Engineer: A tryptophan on a helix marks this site on the NUDIX hydrolase from Evtepia. The binder is a nanobody, numbered sequentially rather than by an antibody scheme.

Target: MEQVLVVNRAALEARLGPGPFLSQNLETIRQFILDHHTFLPREQAEYDNTVRQIIPYVILRRGRHYFLLRRLKKQTETRLHEKLSLGVGGHINPTEEADDDPIAAGLWRELSEEVTLSQITSLTCVGLINETTGGVSDYHTALVYLLETTGEVTVRETEKMSGSWASPQELSAVFDRLETWSQIVLEEVISPNAV

Starting nanobody: QVQLVESGGGLVQPGGSLRLSCVDSRSGVRIYFANWYRQAPGKERELVAALDLGDRTNYADSVKGRFTISRDNAKNTVYLQMRDLKPEDTAVYYCNLFGALVNATAPWGQGTQVTVSS

Structure prediction before any mutation:
């Protein structure tokens, strides 16, 4: 059974301000997560509204362009259900090494599983998404990272995913096709920095 | 505060071998991504080799089959084994380690000079 990193919902939310996107006190919140997390079976965490599952969500930038992902669906789903994504990420799982930062370990594992990267120049936590409007978003909190690269980015499993570089203008043109977290990132991270 | 040390360069004849090392001087930092770059006089810095968390590697076409990137997690050290060296490999070699740190810019060290001449 997959184990996922969670924190107590009330304790986390006591440290947050209003709104679904937060850009202040990020290091304090990150340290709280490192100090107070536990691991739960994923199926349990998906039904436990007293905890938040912590999800690294990594936005890839090269110059003024952002890497835009499309998950290619299996034959059982329509293309209209598959949203576009700006973020690489997933659940954080336990590590065997006690000296690892589980957030960093999870973030890098997800990146290495989904894409091939080179020439990384920086990685910065730029925000937190804690949306509570129902559905699956009521169980997950995103730690949003911006990864800068000057190299190529390629998807690893081309049968499951495709990717391309897009300008902020191109992203705005497909706004309604972006998943909710990507819509928030476009509005809160990308559009303010589109100089 | 110097965090990154490249070493192992030197003067070598064509066809020779060198092993470069790269270590973050702060002990205990886990390496998740590592890159080797080189910069020849008058040229831009170019990627030579890359290593990710799954130990998957990528190489520039000009060095494929001759260079091998590897790491030793117990020593937090990344290596570049260079074989069959050619004059066009003459450059300053830099590593770039991206460890457990977040909210960080990847640092550059001083580099290590490799000179291949007959």
């Amino acid at each position: 059974m997959e184990q996922v990193l969670v924190v107590n919902r009330a304790a986390l939310e006591a440290r947050l301000g209003p709104g679904p996107f937060l850009s202040q006190n990020l290091e304090t919140i990150r340290q709280f997560i490192l100090d107070h997390h536990t691991f739960l079976p994923r199926e349990q965490a998906e039904y436990d509204n007293t905890v938040r599952q912590i999800i690294p969500y990594v936005i890839l930038r090269r110059g003024r362009h952002y890497f835009l992902l499309r998950r290619l669906k299996k034959q059982t789903e329509t293309r209209l259900h598959e949203k576009l994504s700006l973020g690489v990420g997933g659940h954080i799982n336990p590590t065997e090494e006690a000296d690892d930062d589980p957030i960093a370990a999870g973030l890098w594992r997800e990146l290495s599983e989904e894409v091939t990267l080179s020439q990384i120049t920086s990685l910065t936590c730029v925000g937190l998404i804690n949306e509570t409007t129902g559905g699956v978003s009521d169980y997950h909190t995103a730690l949003v990272y911006l990864l800068e690269t000057t190299g190529e980015v390629t998807v690893r499993e081309t049968e499951k995913m495709s990717g391309s570089w897009a300008s902020p203008q191109e992203l705005s043109a497909v706004f309604d096709r972006l998943e909710t977290w990507s819509q928030i990132v476009l509005e809160e991270v990308i559009s303010p920095n589109a100089v | 505060q110097v965090q990154l040390v490249e070493s192992g360069g030197g003067l070598v004849q064509p066809g020779g071998s060198l092993r470069l090392s790269c270590v973050d001087s702060r002990s205990g930092v886990r390496i998740y991504f590592a890159n080797w770059y080189r910069q020849a006089p008058g040229k831009e810095r170019e990627l030579v080799a890359a290593l990710d968390l799954g130990d998957r590697t990528n190489y520039a076409d000009s060095v494929k089959g001759r260079f091998t990137i590897s790491r030793d997690n117990a020593k937090n050290t990344v290596y570049l084994q260079m074989r069959d060296l050619k004059p066009e490999d003459t450059a300053v070699y830099y590593c770039n380690l991206f460890g457990a740190l977040v909210n960080a810019t990847a640092p550059w060290g001083q580099g290590t000079q490799v000179t291949v001449s007959s």

Analyst: Every structure and outcome here comes from computation, and none from measurement.

Engineer: In CDR3, L101 grazes target L123, while N103 hydrogen-bonds to the backbone of target L123 and C125. Does L101F with N103G make it bind better?

Analyst: No, predicted binding stays about the same. F101 and G103 make only light contact, and the N103 bonds go, suggesting they are dispensable in this pose. The start remains the working design.

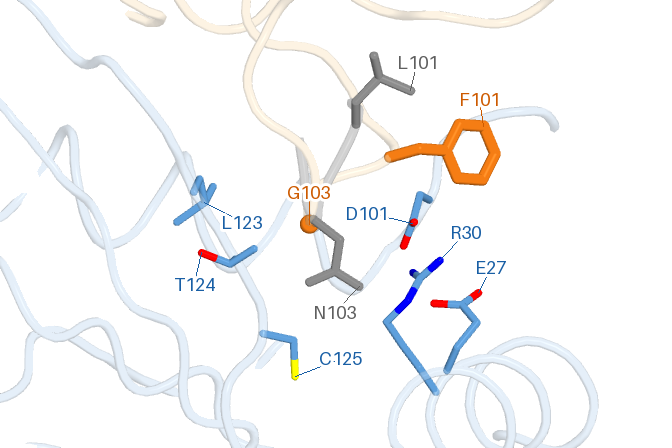
L101F and N103G near target R30, D101, L123 and T124, with old side chains gray, new ones orange and target residues blue. Dashes in these pictures mark polar contacts in a single prediction; the text goes by what most predictions agree on, which may be fewer bonds.

Engineer: R56 in CDR2 bonds to the backbone of target S112 and lies against target R156. Would R56Y help or hurt, with N103V replacing that backbone-bonding asparagine?

Analyst: Hurt, by prediction. No reliable pose emerges, so contacts cannot explain the loss.

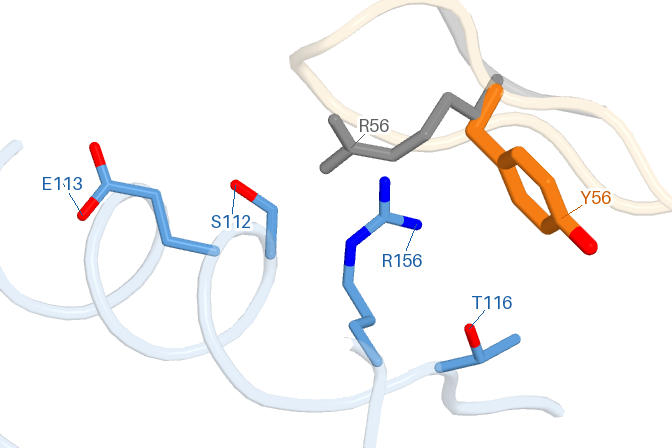
R56Y laid onto the earlier pose, near target S112 and R156.

Engineer: Binder R30 in CDR1 forms salt bridges with target E97 and D99, and F98 in CDR3 rests on target W108, I120 and S122. Is binding enhanced by R30N with F98M?

Analyst: No, it is essentially unaltered in the model. N30 loses the salt bridges, while M98 still meets target W108. A long hydrophobic side chain may partly replace the ring. Neither substitution is kept.

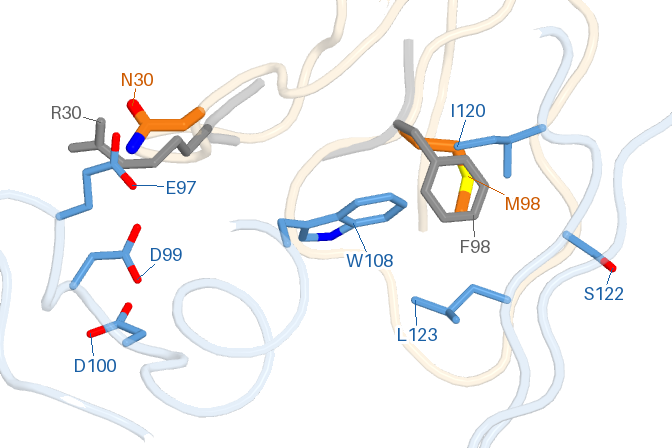
R30N and F98M with target E97, D99, W108 and I120.

Engineer: F33 in CDR1 contacts target W108, L117 and I120, and V102 in CDR3 contacts target R30 and Y145. True or false: F33T with V102T would boost affinity.

Analyst: True, predicted affinity goes up, and this becomes the working design. T33 keeps target I120, and T102 makes only glancing contacts. The pose shifts, bringing CDR2 against target L111, L117 and S118, perhaps because the smaller T33 makes room.

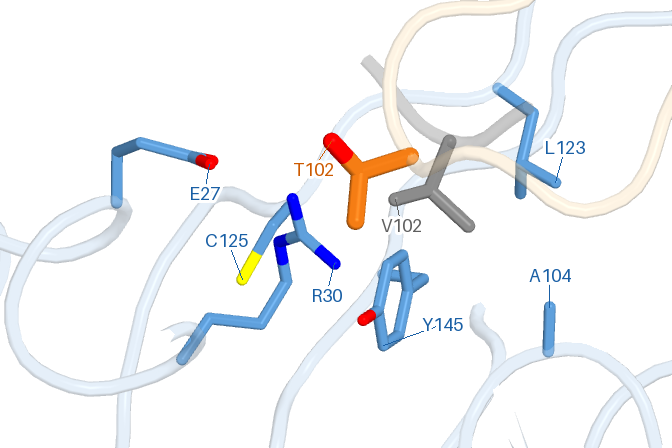
V102T among target R30, L123, C125 and Y145.

Engineer: F98 now covers target W108 and I120 through S122, while L101 brushes target D101, A104 and L123. Does the variant with F98G and L101K lose affinity?

Analyst: Yes, predicted affinity falls sharply, with no dependable pose. Removing the ring plausibly empties a hydrophobic contact, though the lysine's charge may also cost something.

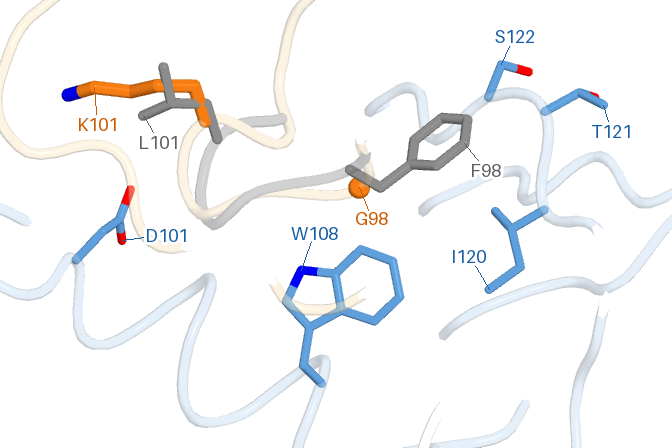
F98G and L101K near target D101, W108 and I120.

Engineer: D52 in CDR2 sits against target S118, and A100 in CDR3 skims target D101 and A104. With D52I and A100E, does the binder hold on any differently?

Analyst: Yes, it is predicted to lose much of its hold, and its placement is uncertain. Glutamate might repel target D101, and isoleucine may suit the polar serine poorly.

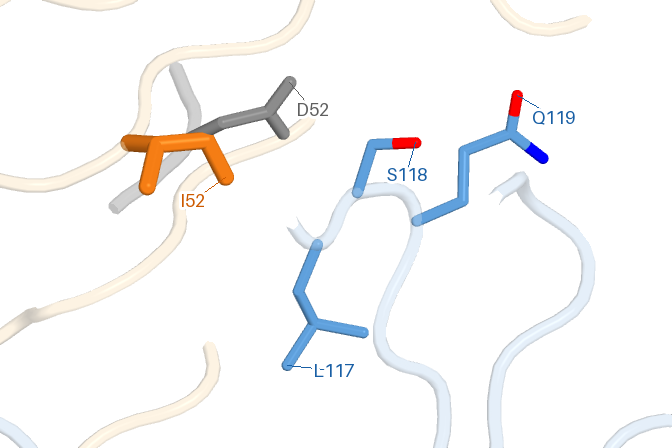
D52I laid onto the earlier pose, beside target L117, S118 and Q119.

Engineer: Y32 in CDR1 leans on target W108, and T102 grazes target E27, R30, L123 and C125. Does Y32R with T102F improve binding?

Analyst: No, computed binding stays about level, so neither is kept. In a shifted pose, R32 retains target W108 and forms a salt bridge with target D99, while F102 hardly engages. An exposed salt bridge may add little.

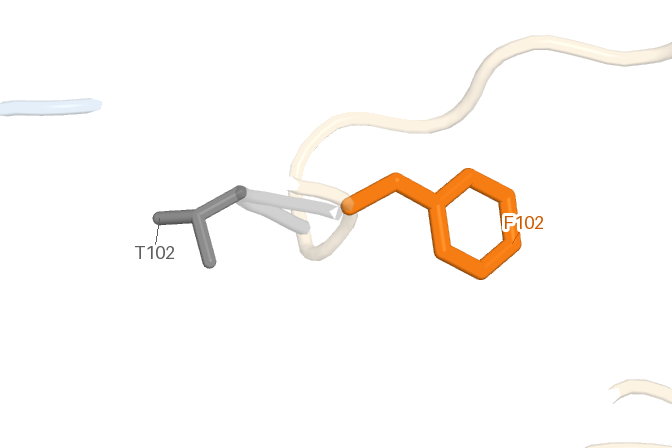
T102F, with the old binder laid onto the new pose.

Engineer: Binder R30 now only brushes target E97, and T33 contacts target I120. Would R30H with T33R help or hurt?

Analyst: Hurt badly, the prediction says, leaving no trustworthy pose. A long, charged residue at 33 probably fits poorly in a hydrophobic spot that accepts phenylalanine or threonine, though R30H could contribute.

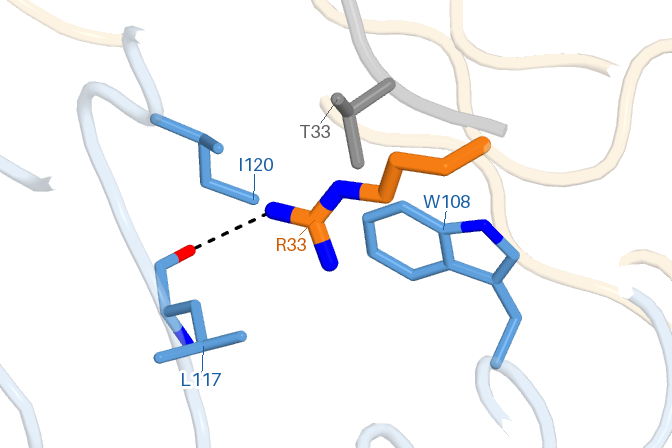
T33R with target W108, L117 and I120.

Engineer: N35 in CDR1 lightly touches target Q119 and I120, as A100 does target D101 and A104. Is binding enhanced by N35L with A100P?

Analyst: No, modelled binding is greatly diminished, and no pose is convincing. Proline may restrict the CDR3 backbone, or leucine may be a poor neighbour for the target's glutamine.

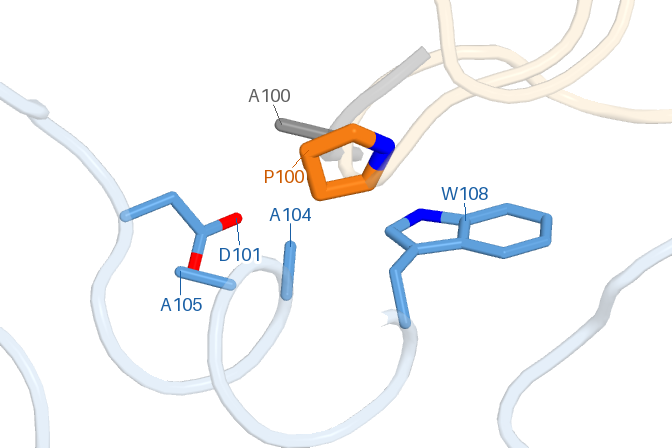
A100P laid onto the earlier pose, near target D101, A104 and W108.

Engineer: R56 lies on target T116, near the like charge of target R156, and the backbone of G99 in CDR3 bonds to target W108. True or false: R56L with G99R would raise affinity.

Analyst: False; predicted affinity drops steeply. L56 still meets target T116, but R99 loses the bond to the tryptophan. The loop may need glycine there, and any relief of charge repulsion fails to compensate.

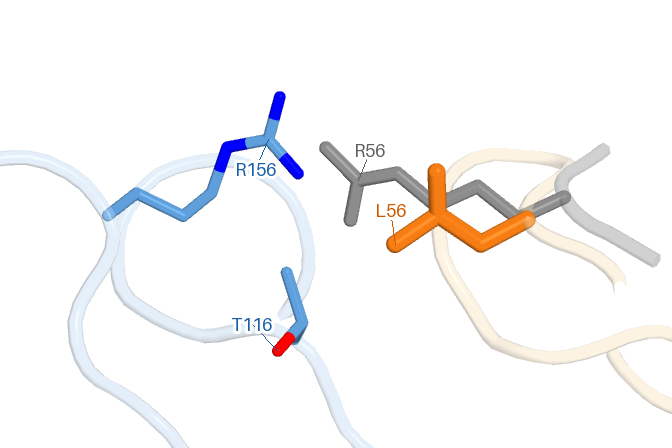
R56L beside target T116 and R156.

Engineer: Binder A104 in CDR3 shares a backbone hydrogen bond with target L123, and N35 skims target Q119 and I120. Does N35T with A104S lose affinity?

Analyst: Yes, affinity is lost in the prediction. T35 has no consistent contact and S104 lacks the backbone bond, suggesting a looser fit along the target's strand.

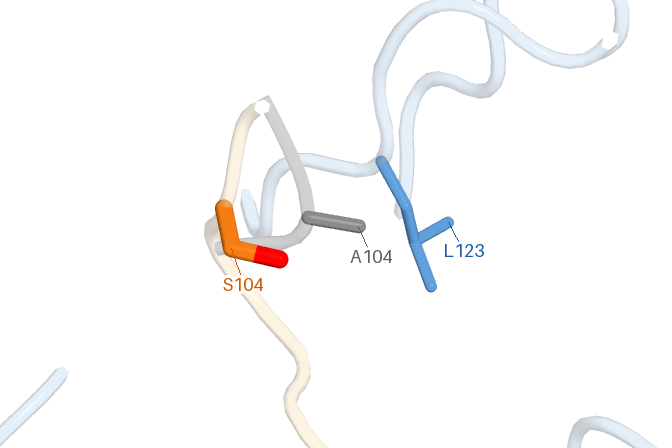
A104S next to target L123.

Engineer: D52 rests on target S118, and T105 in CDR3 grazes target T121 through L123. If we swap in D52T and T105M, does the hold change?

Analyst: Yes, the expected hold weakens. M105 settles on target S122, but T52 gives up target S118, which may matter more.

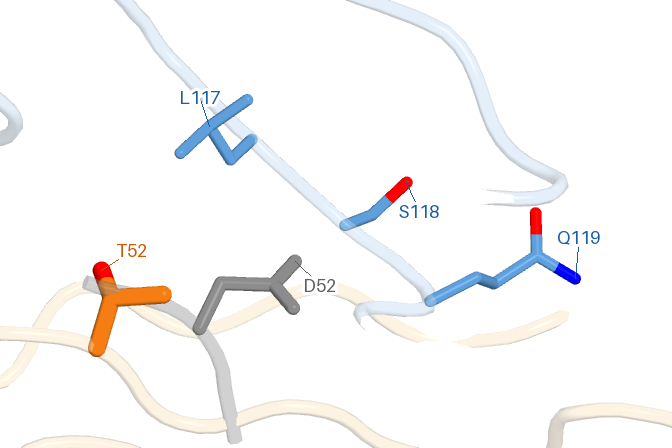
D52T beside target L117, S118 and Q119.

Engineer: A100 still skims target D101 and A104, and T102 skims target E27, R30, L123 and C125. Does A100G with T102I bind better?

Analyst: Yes, predicted binding goes up, and both join the working design. The pose shifts, I102 reaches target Y145, and N103 pairs with the backbone of target L123. N35 and framework Y37 engage target Q119. Glycine's flexibility may let the loop seat the hydrophobic isoleucine.

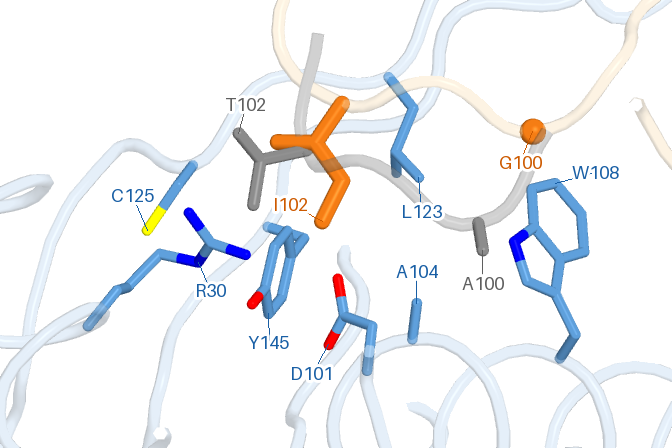
A100G and T102I with target W108, L123 and Y145.

Engineer: Y32 contacts target W108, and binder A104 keeps its backbone bond to target L123. Would Y32F with A104V help or hurt?

Analyst: Hurt, in the model. F32 stays on the tryptophan, but the pose moves, V104 loses the bond, and N35 and Y37 lose contacts with target Q119. A branched residue may disturb the strand pairing.

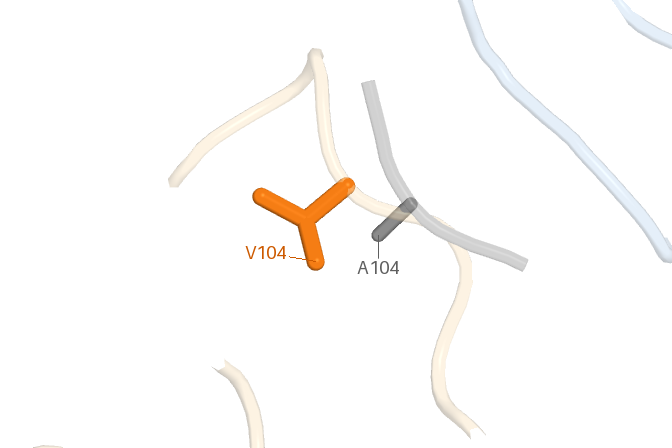
Close-up of A104V in the binder.

Engineer: L53 in CDR2 touches target W108, L111, S112 and L117, bonding backbone to backbone with the last. Y32 remains on the tryptophan. Is binding enhanced by Y32R with L53I?

Analyst: Yes, enhanced by prediction, and both carry forward. R32 and I53 keep the same partners, and T105 gains target S122, so contacts explain little. Y32R appeared in a neutral pair earlier, which hints at isoleucine fitting better without isolating it.

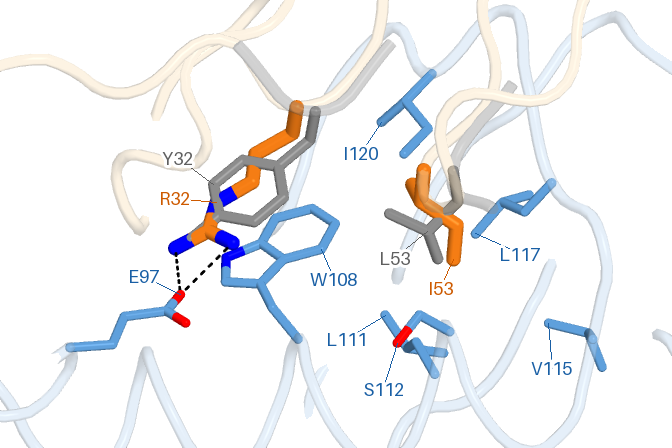
Y32R and L53I with target W108, L111, S112 and L117.

Engineer: D52 contacts target S118, and G100 brushes target W108 and L123. True or false: D52Y with G100A would boost affinity.

Analyst: False; computed affinity goes far down. Y52 spreads over target T116 through S118 and A100 meets target W108, but I102 leaves target L123 and Y145. The added bulk may unseat CDR3.

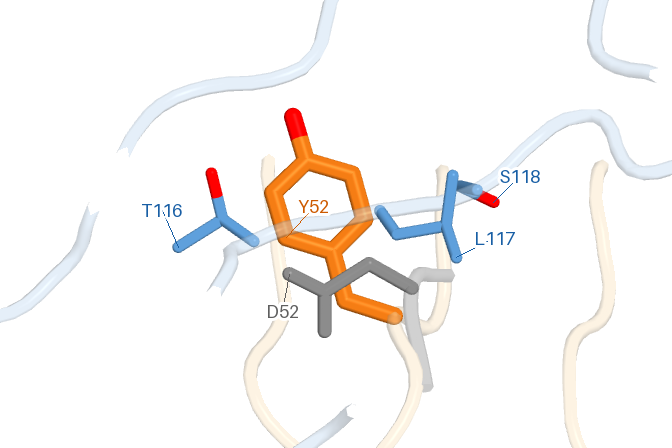
D52Y along target T116, L117 and S118.

Engineer: F98 spans target W108 and I120 through L123, and binder A104 bonds to target L123. Does F98V with A104T lose affinity?

Analyst: Yes, a large loss is predicted. V98 covers less of the strand, and binder positions 53, 103 and 104 lose backbone bonds. Valine is probably too short, and threonine may crowd the pairing.

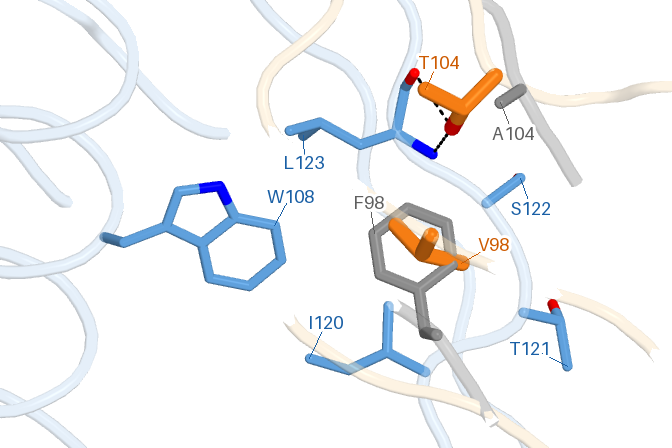
F98V and A104T with target W108 and I120 through L123.

Engineer: L101 only grazes target L123, while N103 bonds to the backbone of target L123 and C125. If we swap in L101F and N103G now, does the binder hold on differently?

Analyst: Yes, it is predicted to hold on better, and both stay. F101 nestles among target I103, A104, L107, L123 and Y145. G103 keeps the bond to target L123, while binder A104 loses its own, and T105 replaces A106 in pairing with target T121. This same pair was neutral at the start, so the intervening substitutions probably position the loop for the ring to reach its pocket.

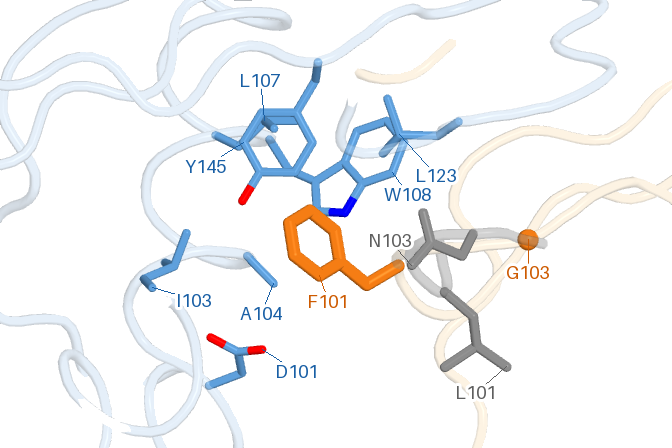
L101F and N103G with target I103, A104, L107, L123 and Y145.

Engineer: Which design comes out best overall?

Analyst: That last variant, with a confidently modelled interface and predicted binding far better than the start's. It carries Y32R, F33T, L53I, A100G, L101F, V102I and N103G.

Final sequence: QVQLVESGGGLVQPGGSLRLSCVDSRSGVRIRTANWYRQAPGKERELVAALDIGDRTNYADSVKGRFTISRDNAKNTVYLQMRDLKPEDTAVYYCNLFGGFIGATAPWGQGTQVTVSS

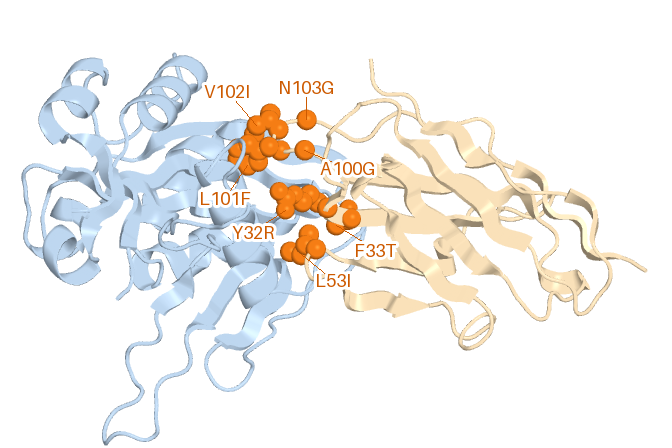
The final complex, with the target pale blue, the binder pale orange and side chains that differ from the start as orange spheres.

Engineer: What does this target want from a binder?

Analyst: The predictions favor hydrophobic coverage of the helix and strand around target W108. On the binder, that means isoleucine at 53, a large nonpolar residue at 98, and phenylalanine at 101 with isoleucine at 102 reaching target Y145. They favor a small threonine at 33 and glycines at 99, 100 and 103, with backbone pairing to target L117, T121 and L123. Binder R32 lies on the tryptophan, while polar N35 and Y37 meet target Q119.

Predicted binding suffers in variants that shrink 98 to valine or glycine, put arginine at 33, enlarge 99, 100 or 104, or replace N35, D52 or R56. All substitutions come in pairs, so each single-position preference is an inference, and it may change with the pose.